The target is cytochrome c.

Target sequence: MLAIAVALSLGAGGRTPAAPSPRDRALLERGRMLVAYGSCNDCHTPGWRESDAFPAARWMTGTAIGFRGPWGTIYPTNVRLRFQQSTESDWLHEIATRAGHPPMKWTDLRALGLDDRRAIYRFIRSLGPAGAPAPRDVPPGREPATPYYDVNPQPAG

Starting antibody Fv, with the heavy chain (HC) and light chain (LC) each numbered sequentially: VH: QVQLQESGPGLVKPSETLSVTCTVSGGSISSSYVAWGWIRQPPGKGLEWIGSIFGGEFTAYNPSLKSRVTISVDTSKNQFSLKLSSVTAADTAVYYCARRAYRTDTGDVYFTIRGFEHWGQGTLVTVSS VL: DIQMTQSPSTLSASVGDSVTITCRASQSVSSDLAWYQQKPGKAPKLLIYKASSLQSGVPSRFSGSGSGTEFTLTISSLQPDDFATYYCQQYFGFLFTFGQGTKLEIK

Folding the sequences together gives this model.
């Protein structure tokens, strides 16, 4: 939390941000807990599946391991980079409307109240940018160049 | 030594509201590193997750029950409660409260999300005319 | 909603046997799966979390494996205390689901 608060608003203008208010710190902690409890790191944080504990500074950079199903192969995005390029309002809209594909559970996010959805955005935004973009999704019928999990196992013939 | 104890009405009439309270001792209900859940089990049947409350503030509910369920916290009594409205005989069950926690580390916070590691003994609530 | 299907529903075995119980998810739950033991009249007891991590105080003859959609609980060298009902539970995301249970009976 403390390192996150220091990084919150270093923008192009070069101004040092004010320390977060007690309300802002509470909202960031709420977001951190929601990301942790919501299993976001399972897919969006490299190495999380092999080790179940990482410092928050390393969270949510996406991964190059795909999830292959009938829709093709999709990749957990680098949410920290995405949130540098989208607004909280964009995030709320995406949660409300996106169907997505397993294993990303957009319906779980829709089960949260609006303040919880905002808290997730603000926490991840507060971590700042890190890492590289995830690979581009691969259409159905194309072989991905990366490792992947098969999320629709086929019966043996 | 965290301990959880459910208390409930025993018997509720159809169409009324079922209310069960979990009293927590040996730990704080307000800890930001725990989640508190309600799980029920009809006699002779399996476990059904009803909902959870995290850090005393945010809730998630089983979609099949969401329209009838409220989970709330009373920090002054170190309790959390379940209310289930418009009950029928299908809501007859043993109601359990339970706690999930995860480990934090010094310096950077580490999270290991675990299952429900502490449970109350359960309280039977029967819905009958 | 993620459905969790356990098999078998009932399993008969003798003390000393090794048994395996399976749990299948209707879609990937990553490794966010727990196993519980429940004896009649008692609350469930957590055995395994994160698919394969043994909860403190649980004997090492219990083990879990799997990820994604297929998970197993293995009990090696069954003891009399192990005859109970076993439940898996996914906790991937915010909406959780238990399996229907597997009753392990003495042969």
């Amino acid at each position: 939390m403390l390192a996150i608060a220091v990084a919150l608003s270093l923008g192009a203008g070069g101004r040092t941000p004010a320390a977060p208010s007690p309300r802002d710190r509470a909202l960031l902690e709420r977001g951190r807990m929601l990301v942790a409890y919501g299993s976001c790191n399972d897919c969006h944080t490299p190495g999380w599946r092999e080790s179940d504990a990482f410092p928050a500074a390393r969270w949510m950079t996406g991964t190059a391991i795909g999830f292959r199903g009938p829709w093709g192969t999709i990749y957990p995005t680098n949410v920290r980079l995405r949130f540098q390029q989208s607004t909280e309002s964009d995030w709320l809209h995406e949660i409300a409307t996106r169907a997505g594909h397993p294993p990303m559970k957009w319906t779980d996010l829709r089960a949260l109240g609006l303040d919880d959805r905002r808290a997730i955005y603000r926490f991840i935004r507060s971590l700042g940018p890190a890492g590289a973009p995830a690979p581009r999704d691969v259409p159905p019928g194309r072989e991905p160049a990366t490792p992947y999990y098969d999320v629709n196992p086929q019966p043996a013939g | 030594q965290v301990q959880l104890q459910e208390s409930g009405p025993g018997l509720v009439k159809p169409s009324e509201t079922l209310s069960v309270t979990c009293t927590v001792s040996g730990g704080s209900i307000s800890s930001s590193y725990v989640a508190w859940g309600w799980i029920r089990q009809p006699p002779g049947k399996g476990l059904e997750w009803i909902g959870s409350i995290f850090g005393g503030e945010f809730t998630a509910y089983n979609p099949s029950l969401k329209s009838r369920v409220t989970i709330s916290v009373d920090t002054s009594k170190n309790q959390f409660s379940l209310k289930l409205s418009s009950v029928t005989a299908a809501d007859t069950a043993v109601y359990y409260c339970a706690r999930r926690a995860y480990r934090t580390d010094t310096g950077d916070v580490y999270f290991t999300i675990r299952g429900f590691e502490h449970w109350g003994q359960g309280t039977l609530v029967t819905v009958s005319s | 909603d993620i459905q969790m299907t356990q098999s078998p529903s009932t399993l008969s075995a003798s003390v000393g046997d090794s048994v395996t119980i399976t749990c299948r998810a209707s879609q990937s739950v990553s490794s966010d799966l727990a196993w519980y033991q429940q004896k009649p009249g008692k609350a469930p007891k957590l055995l395994i979390y994160k698919a394969s991590s043994l909860q403190s105080g649980v004997p090492s003859r219990f083990s879990g494996s799997g990820s994604g959609t297929e998970f197993t609980l293995t009990i090696s060298s069954l003891q009399p205390d192990d005859f109970a009902t076993y439940y898996c539970q996914q906790y991937f995301g915010f909406l959780f689901t238990f399996g229907q249970g597997t009753k392990l009976e003495i042969k």

Every structure and every statement about binding here is a computational prediction, untested by experiment.

## Step 1: HC V34→Y + Y102→W + Y110→W

The first step combines HC V34→Y + Y102→W + Y110→W, one mutation in CDR-H1 and two in CDR-H3, and the variant scores level with the starting design, which remains the baseline. HC W102 keeps the tyrosine's contact with target Y37 and extends to M33 and A36 in the same helix. HC W110 leaves the target loop A53–P55 for R32, A36, W48 and W59, while HC F111 gives up W59. Meanwhile, the backbone hydrogen bonds from HC residues 33–35 to target Y37 disappear, and HC R100 bonds to it instead. The larger rings seem mainly to redistribute contacts, although their individual effects cannot be separated.

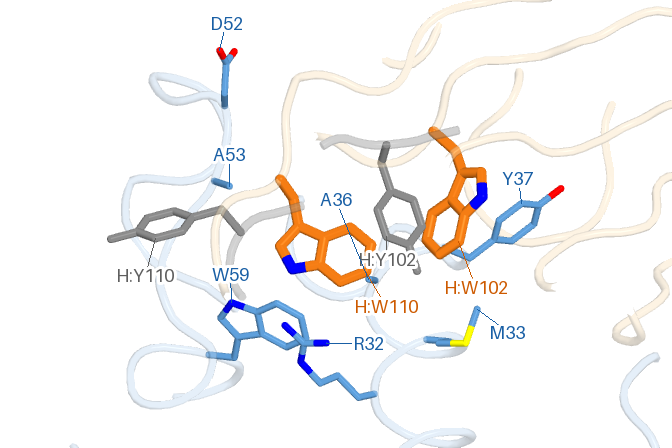
HC Y102→W and Y110→W near target R32, M33, A36, Y37 and W59, with old side chains in gray, new ones in orange and target residues in blue. These views use one predicted model apiece and draw its polar contacts as dashes; the description keeps to bonds found in a majority of the models.

## Step 2: LC L95→F

LC L95→F, in CDR-L3, leaves the modelled interaction about as strong as before and is not kept. The leucine rests against target D108 and A111 and makes backbone hydrogen bonds to K105 and D108. Phenylalanine covers the same patch, but those bonds are lost, as is the one from neighbouring LC F94 to D108. The site apparently has room for a ring without rewarding it.

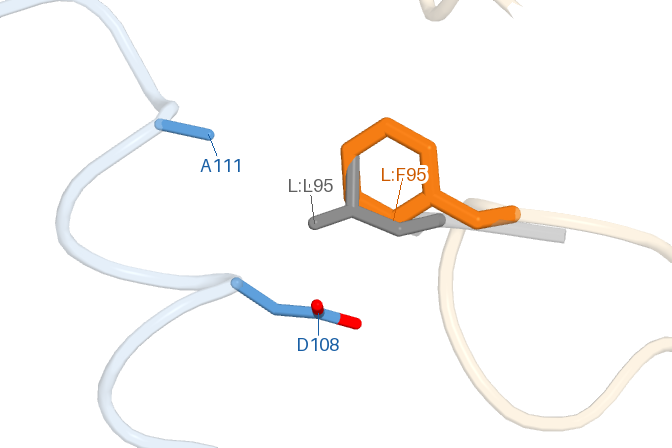
LC L95→F beside target D108 and A111.

## Step 3: HC T112→I

With HC T112→I in CDR-H3, the design is neither more nor less likely to bind, by the model, and the baseline stands. Threonine lies against target D52 and hydrogen-bonds to its backbone. Isoleucine, similarly branched but lacking a hydroxyl, retains only the packing, and the backbone bonds from HC Y33 and A35 to target Y37 also lapse. The threonine's hydrogen bond therefore appears dispensable.

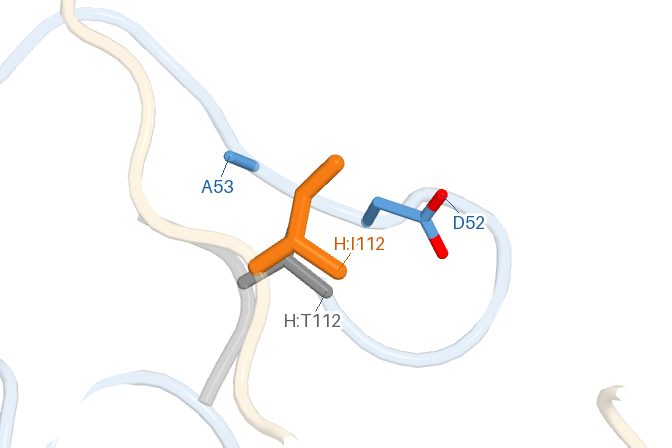
HC T112→I beside target D52 and A53.

## Step 4: HC V109→Y

HC V109→Y, also in CDR-H3, scores on a par with the baseline and is set aside. The valine only grazes target R32 and F54, whereas tyrosine settles against R32, and LC F92 picks up target C43. An aromatic ring is a reasonable partner for arginine, but this contact may be too peripheral to matter.

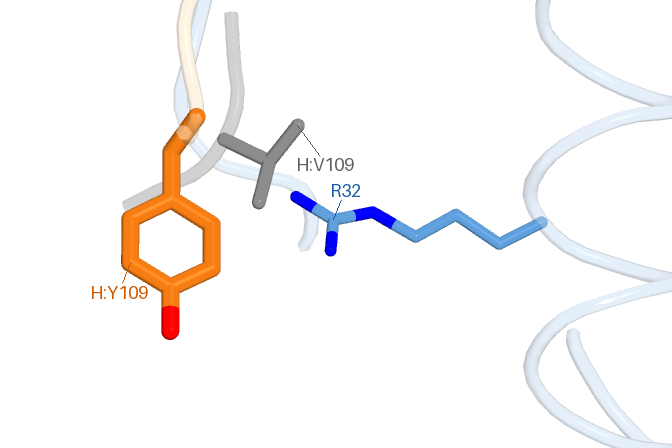
HC V109→Y beside target R32.

## Step 5: HC Y33→F

The modelled interface holds steady under HC Y33→F in CDR-H1, so tyrosine stays. Phenylalanine gains a hydrophobic contact with target M33, while the backbone hydrogen bonds from HC positions 33 and 35 to target Y37 are lost. Since those bonds do not use the removed hydroxyl, their loss suggests a small shift of the loop.

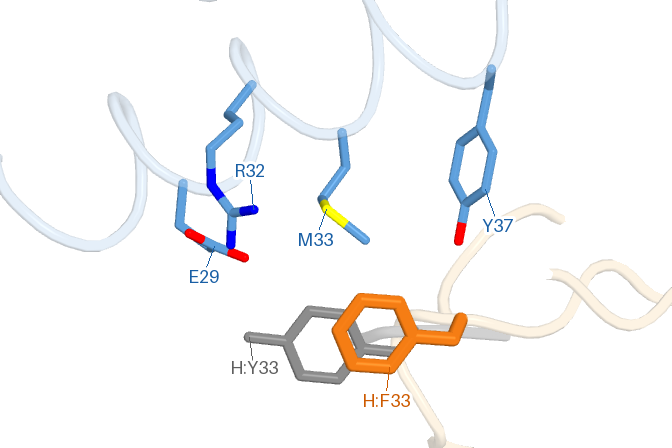
HC Y33→F near target E29, R32, M33 and Y37.

## Step 6: HC F111→W

HC F111→W, in CDR-H3, makes no appreciable difference to the modelled interaction and is not carried forward. Phenylalanine nestles among target R32, A36, W48 and W59. Tryptophan, perhaps too large for that niche, leaves it and merely brushes D52, and HC I113 loses target A36. The contacts do not explain why so much packing can be shed without a penalty.

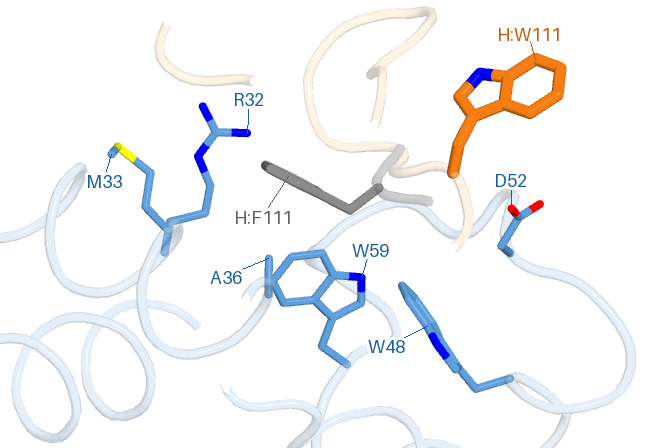
HC F111→W near target R32, M33, A36, W48, D52 and W59.

## Step 7: HC I113→W

The CDR-H3 variant HC I113→W scores about the same as the baseline, which is retained. Both side chains lie against target A36 and Y37, so the added bulk finds no new partner. As in step 1, target Y37 exchanges its bonds to the CDR-H1 backbone for one to HC R100, and the model seems to value these arrangements similarly.

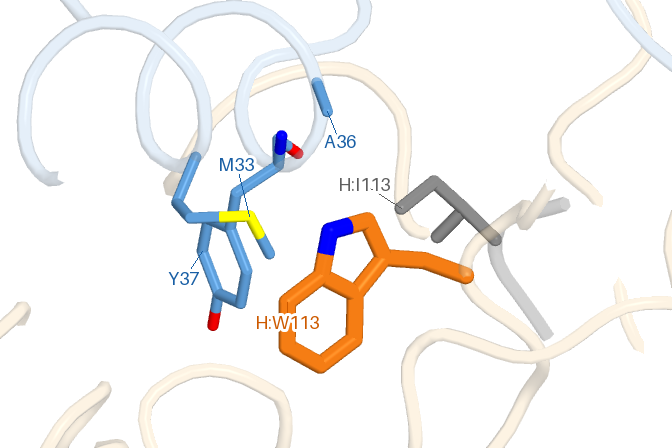
HC I113→W beside target M33, A36 and Y37.

## Step 8: LC L95→M

LC L95→M leaves the predicted likelihood of binding unchanged, and leucine remains in CDR-L3. The flexible methionine only skims target K105, D108 and A111, without the leucine's close packing or backbone hydrogen bonds. Together with step 2, this suggests that the position accepts varied hydrophobic side chains and contributes little that is specific.

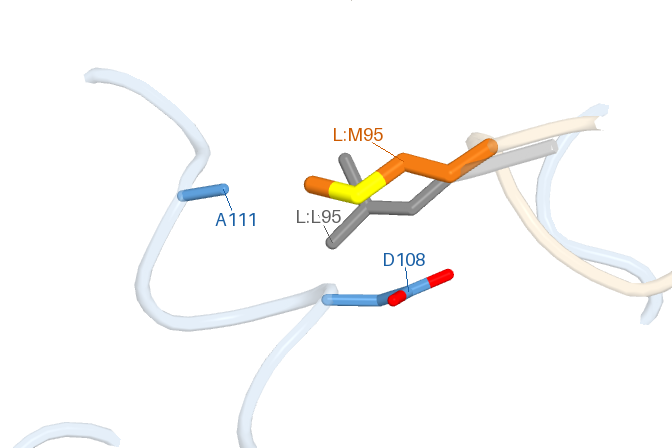
LC L95→M beside target D108 and A111.

## Step 9: HC F54→V

With HC F54→V in CDR-H2, the modelled interface improves, and this variant becomes the baseline. Phenylalanine contacts target Y37, whereas the smaller valine reaches both Y37 and M33. HC F58 and LC F96 now also close against Y37, which again trades its bonds to the CDR-H1 backbone for one to HC R100.

That trade brought no gain in step 7, so the new packing is the likelier cause. Removing a bulky ring plausibly lets the target tyrosine sit more snugly between the two antibody chains.

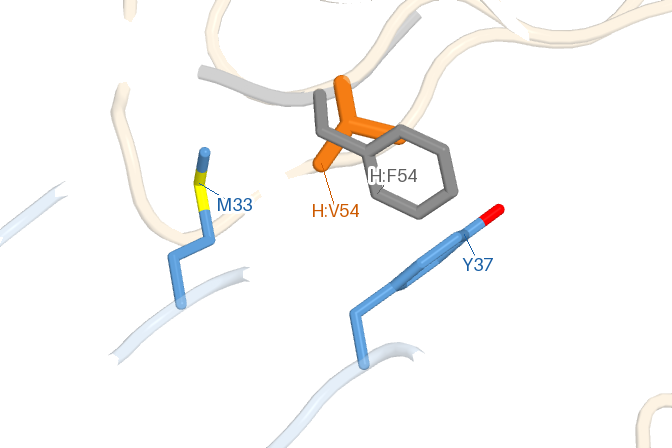
HC F54→V beside target M33 and Y37.

## Step 10: LC F96→Y

LC F96→Y, in CDR-L3, makes the design less likely to bind, by the model, and is discarded. The phenylalanine belongs to the newly formed lining around target Y37, but tyrosine makes no lasting contact with the target. The hydrogen bond from HC R100 to Y37 goes too, along with framework contacts from LC R24 and T69 to target Q154. A hydroxyl needs both room and a polar partner, and this closely packed site may offer neither.

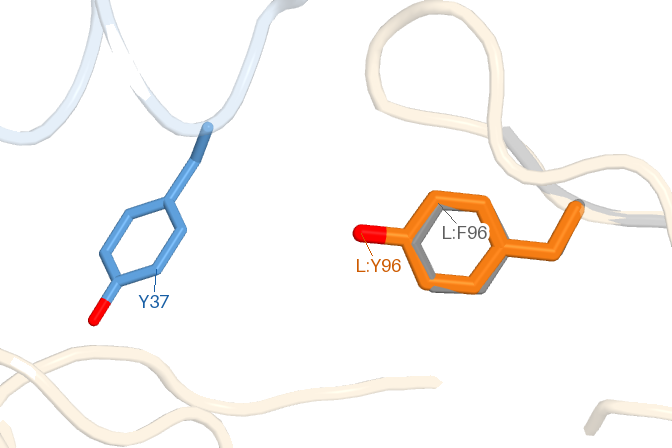
LC F96→Y beside target Y37.

## Step 11: LC D32→K

The modelled interaction gets stronger with LC D32→K in CDR-L1, and the mutation joins HC F54→V in the baseline. The aspartate hydrogen-bonds to target S39 but places its negative charge close to that of target D42. Lysine gives up the S39 bond and forms a salt bridge with D42, while LC R24 loses target Q154. Turning repulsion into attraction is the most plausible source of the gain.

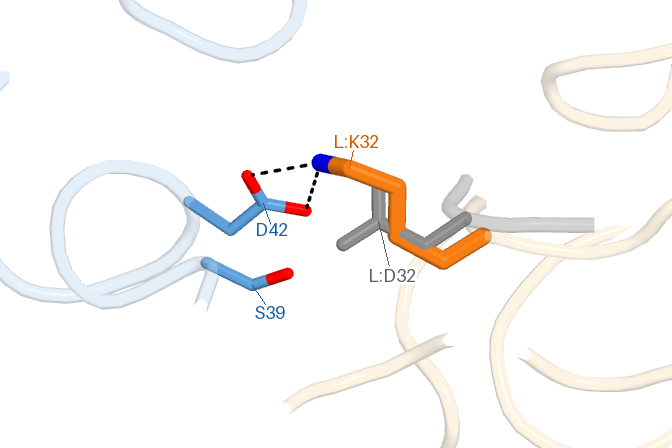
LC D32→K beside target S39 and D42.

## Step 12: LC L95→F

On this updated baseline, LC L95→F again scores about level and is not adopted. Phenylalanine preserves the packing against target D108 and A111 but not the backbone hydrogen bond to D108. Its neighbour LC F94 also loses hold of D108, and HC A35 moves off target Y37. The changes elsewhere in the antibody have apparently left this position just as tolerant.

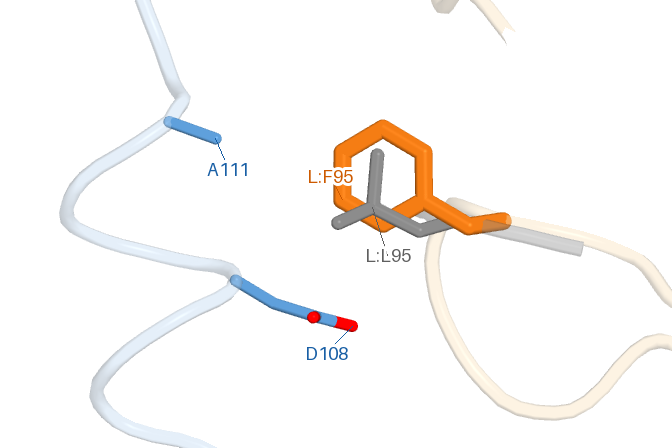
LC L95→F on the updated baseline, beside target D108 and A111.

## Step 13: LC S30→I + S31→Y + L95→F

LC S30→I + S31→Y + L95→F, spanning CDR-L1 and CDR-L3, scores above the baseline, and all three mutations are carried forward. LC S30 hydrogen-bonds to target D42 and R49, whereas isoleucine lies against D42 and extends to the largely nonpolar patch of C43, F67 and P103. LC S31 is scarcely in reach of D42 and R49, but tyrosine presses against both and hydrogen-bonds to D42. LC K32 also draws closer to D42, and LC F95 covers target D108 and A111 as before. Some HC contacts with target M33 and Y37 are lost, including the HC R100 hydrogen bond.

Because L95→F alone was neutral on the same baseline, the gain probably comes from the CDR-L1 pair, which adds packing while keeping a polar partner for D42. Neither member of the pair can be credited individually.

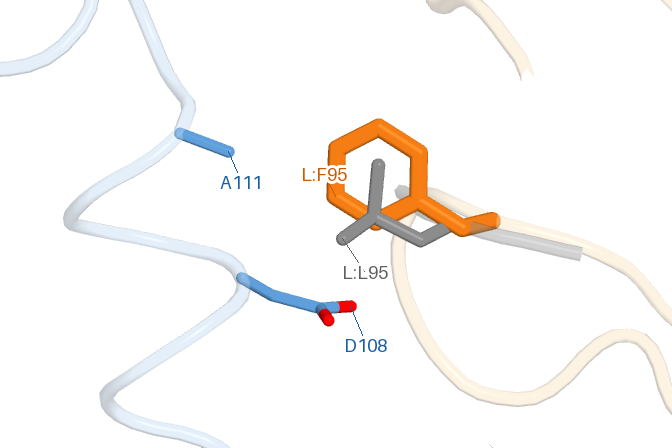
LC L95→F, one of the three mutations in this step, beside target D108 and A111.

## Step 14: LC F94→K

With LC F94→K in CDR-L3, the modelled interface deteriorates sharply, and the mutation is rejected. Phenylalanine sits among target L34, Y37, G38, D108 and L112, with its backbone hydrogen-bonded to D108. The lysine variant cannot be placed reliably on the target, so its contacts are unknown. Although D108 might seem to invite a positive charge, the pocket is mostly hydrophobic, and replacing the ring with a charged chain probably removes a central anchor.

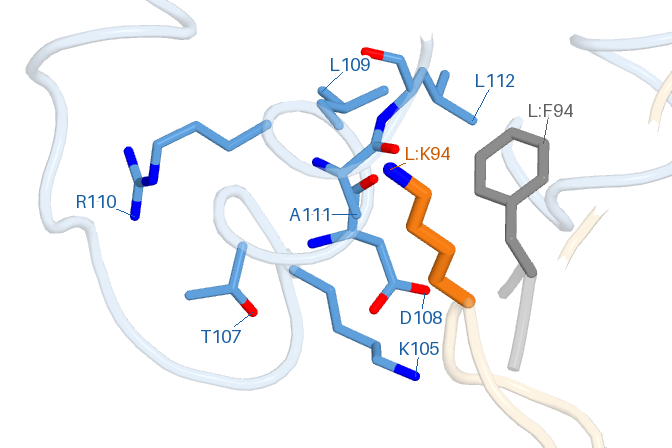
LC F94→K, with the variant superimposed on the earlier design's pose, near target K105, D108, L109, A111 and L112.

## The final design and the target's preferences

The best design is that of step 13, carrying HC F54→V and LC S30→I + S31→Y + D32→K + L95→F. It scores far above the starting design, and its interface is predicted with confidence.

Final sequence: VH: QVQLQESGPGLVKPSETLSVTCTVSGGSISSSYVAWGWIRQPPGKGLEWIGSIVGGEFTAYNPSLKSRVTISVDTSKNQFSLKLSSVTAADTAVYYCARRAYRTDTGDVYFTIRGFEHWGQGTLVTVSS VL: DIQMTQSPSTLSASVGDSVTITCRASQSVIYKLAWYQQKPGKAPKLLIYKASSLQSGVPSRFSGSGSGTEFTLTISSLQPDDFATYYCQQYFGFFFTFGQGTKLEIK

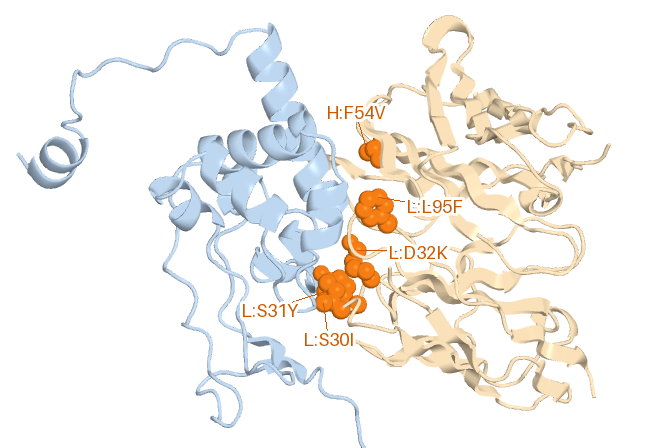
The final complex, with the target in pale blue, the antibody in pale orange and the side chains that differ from the start as orange spheres.

The predictions favor a hydrophobic enclosure around target Y37 and its neighbours M33, L34 and L112. LC F94 appears to anchor it, with LC F96 and HC F58 adding aromatic surface and a compact valine preferred to phenylalanine at HC 54. A charge at LC 94 and a ring hydroxyl at LC 96 are both best avoided.

Around target D42, the model favors a positive side chain at LC 32 over an acidic one. It also favors the pairing of an aliphatic residue at LC 30, reaching target C43, F67 and P103, with a tyrosine at LC 31 that can both pack and hydrogen-bond.

Elsewhere the predictions are permissive. LC 95 accepts leucine, methionine or phenylalanine, and the larger or more hydrophobic side chains tried in CDR-H1 and CDR-H3 bring no gain. What this target appears to reward is a close nonpolar fit around Y37, together with complementary charge and packing around D42.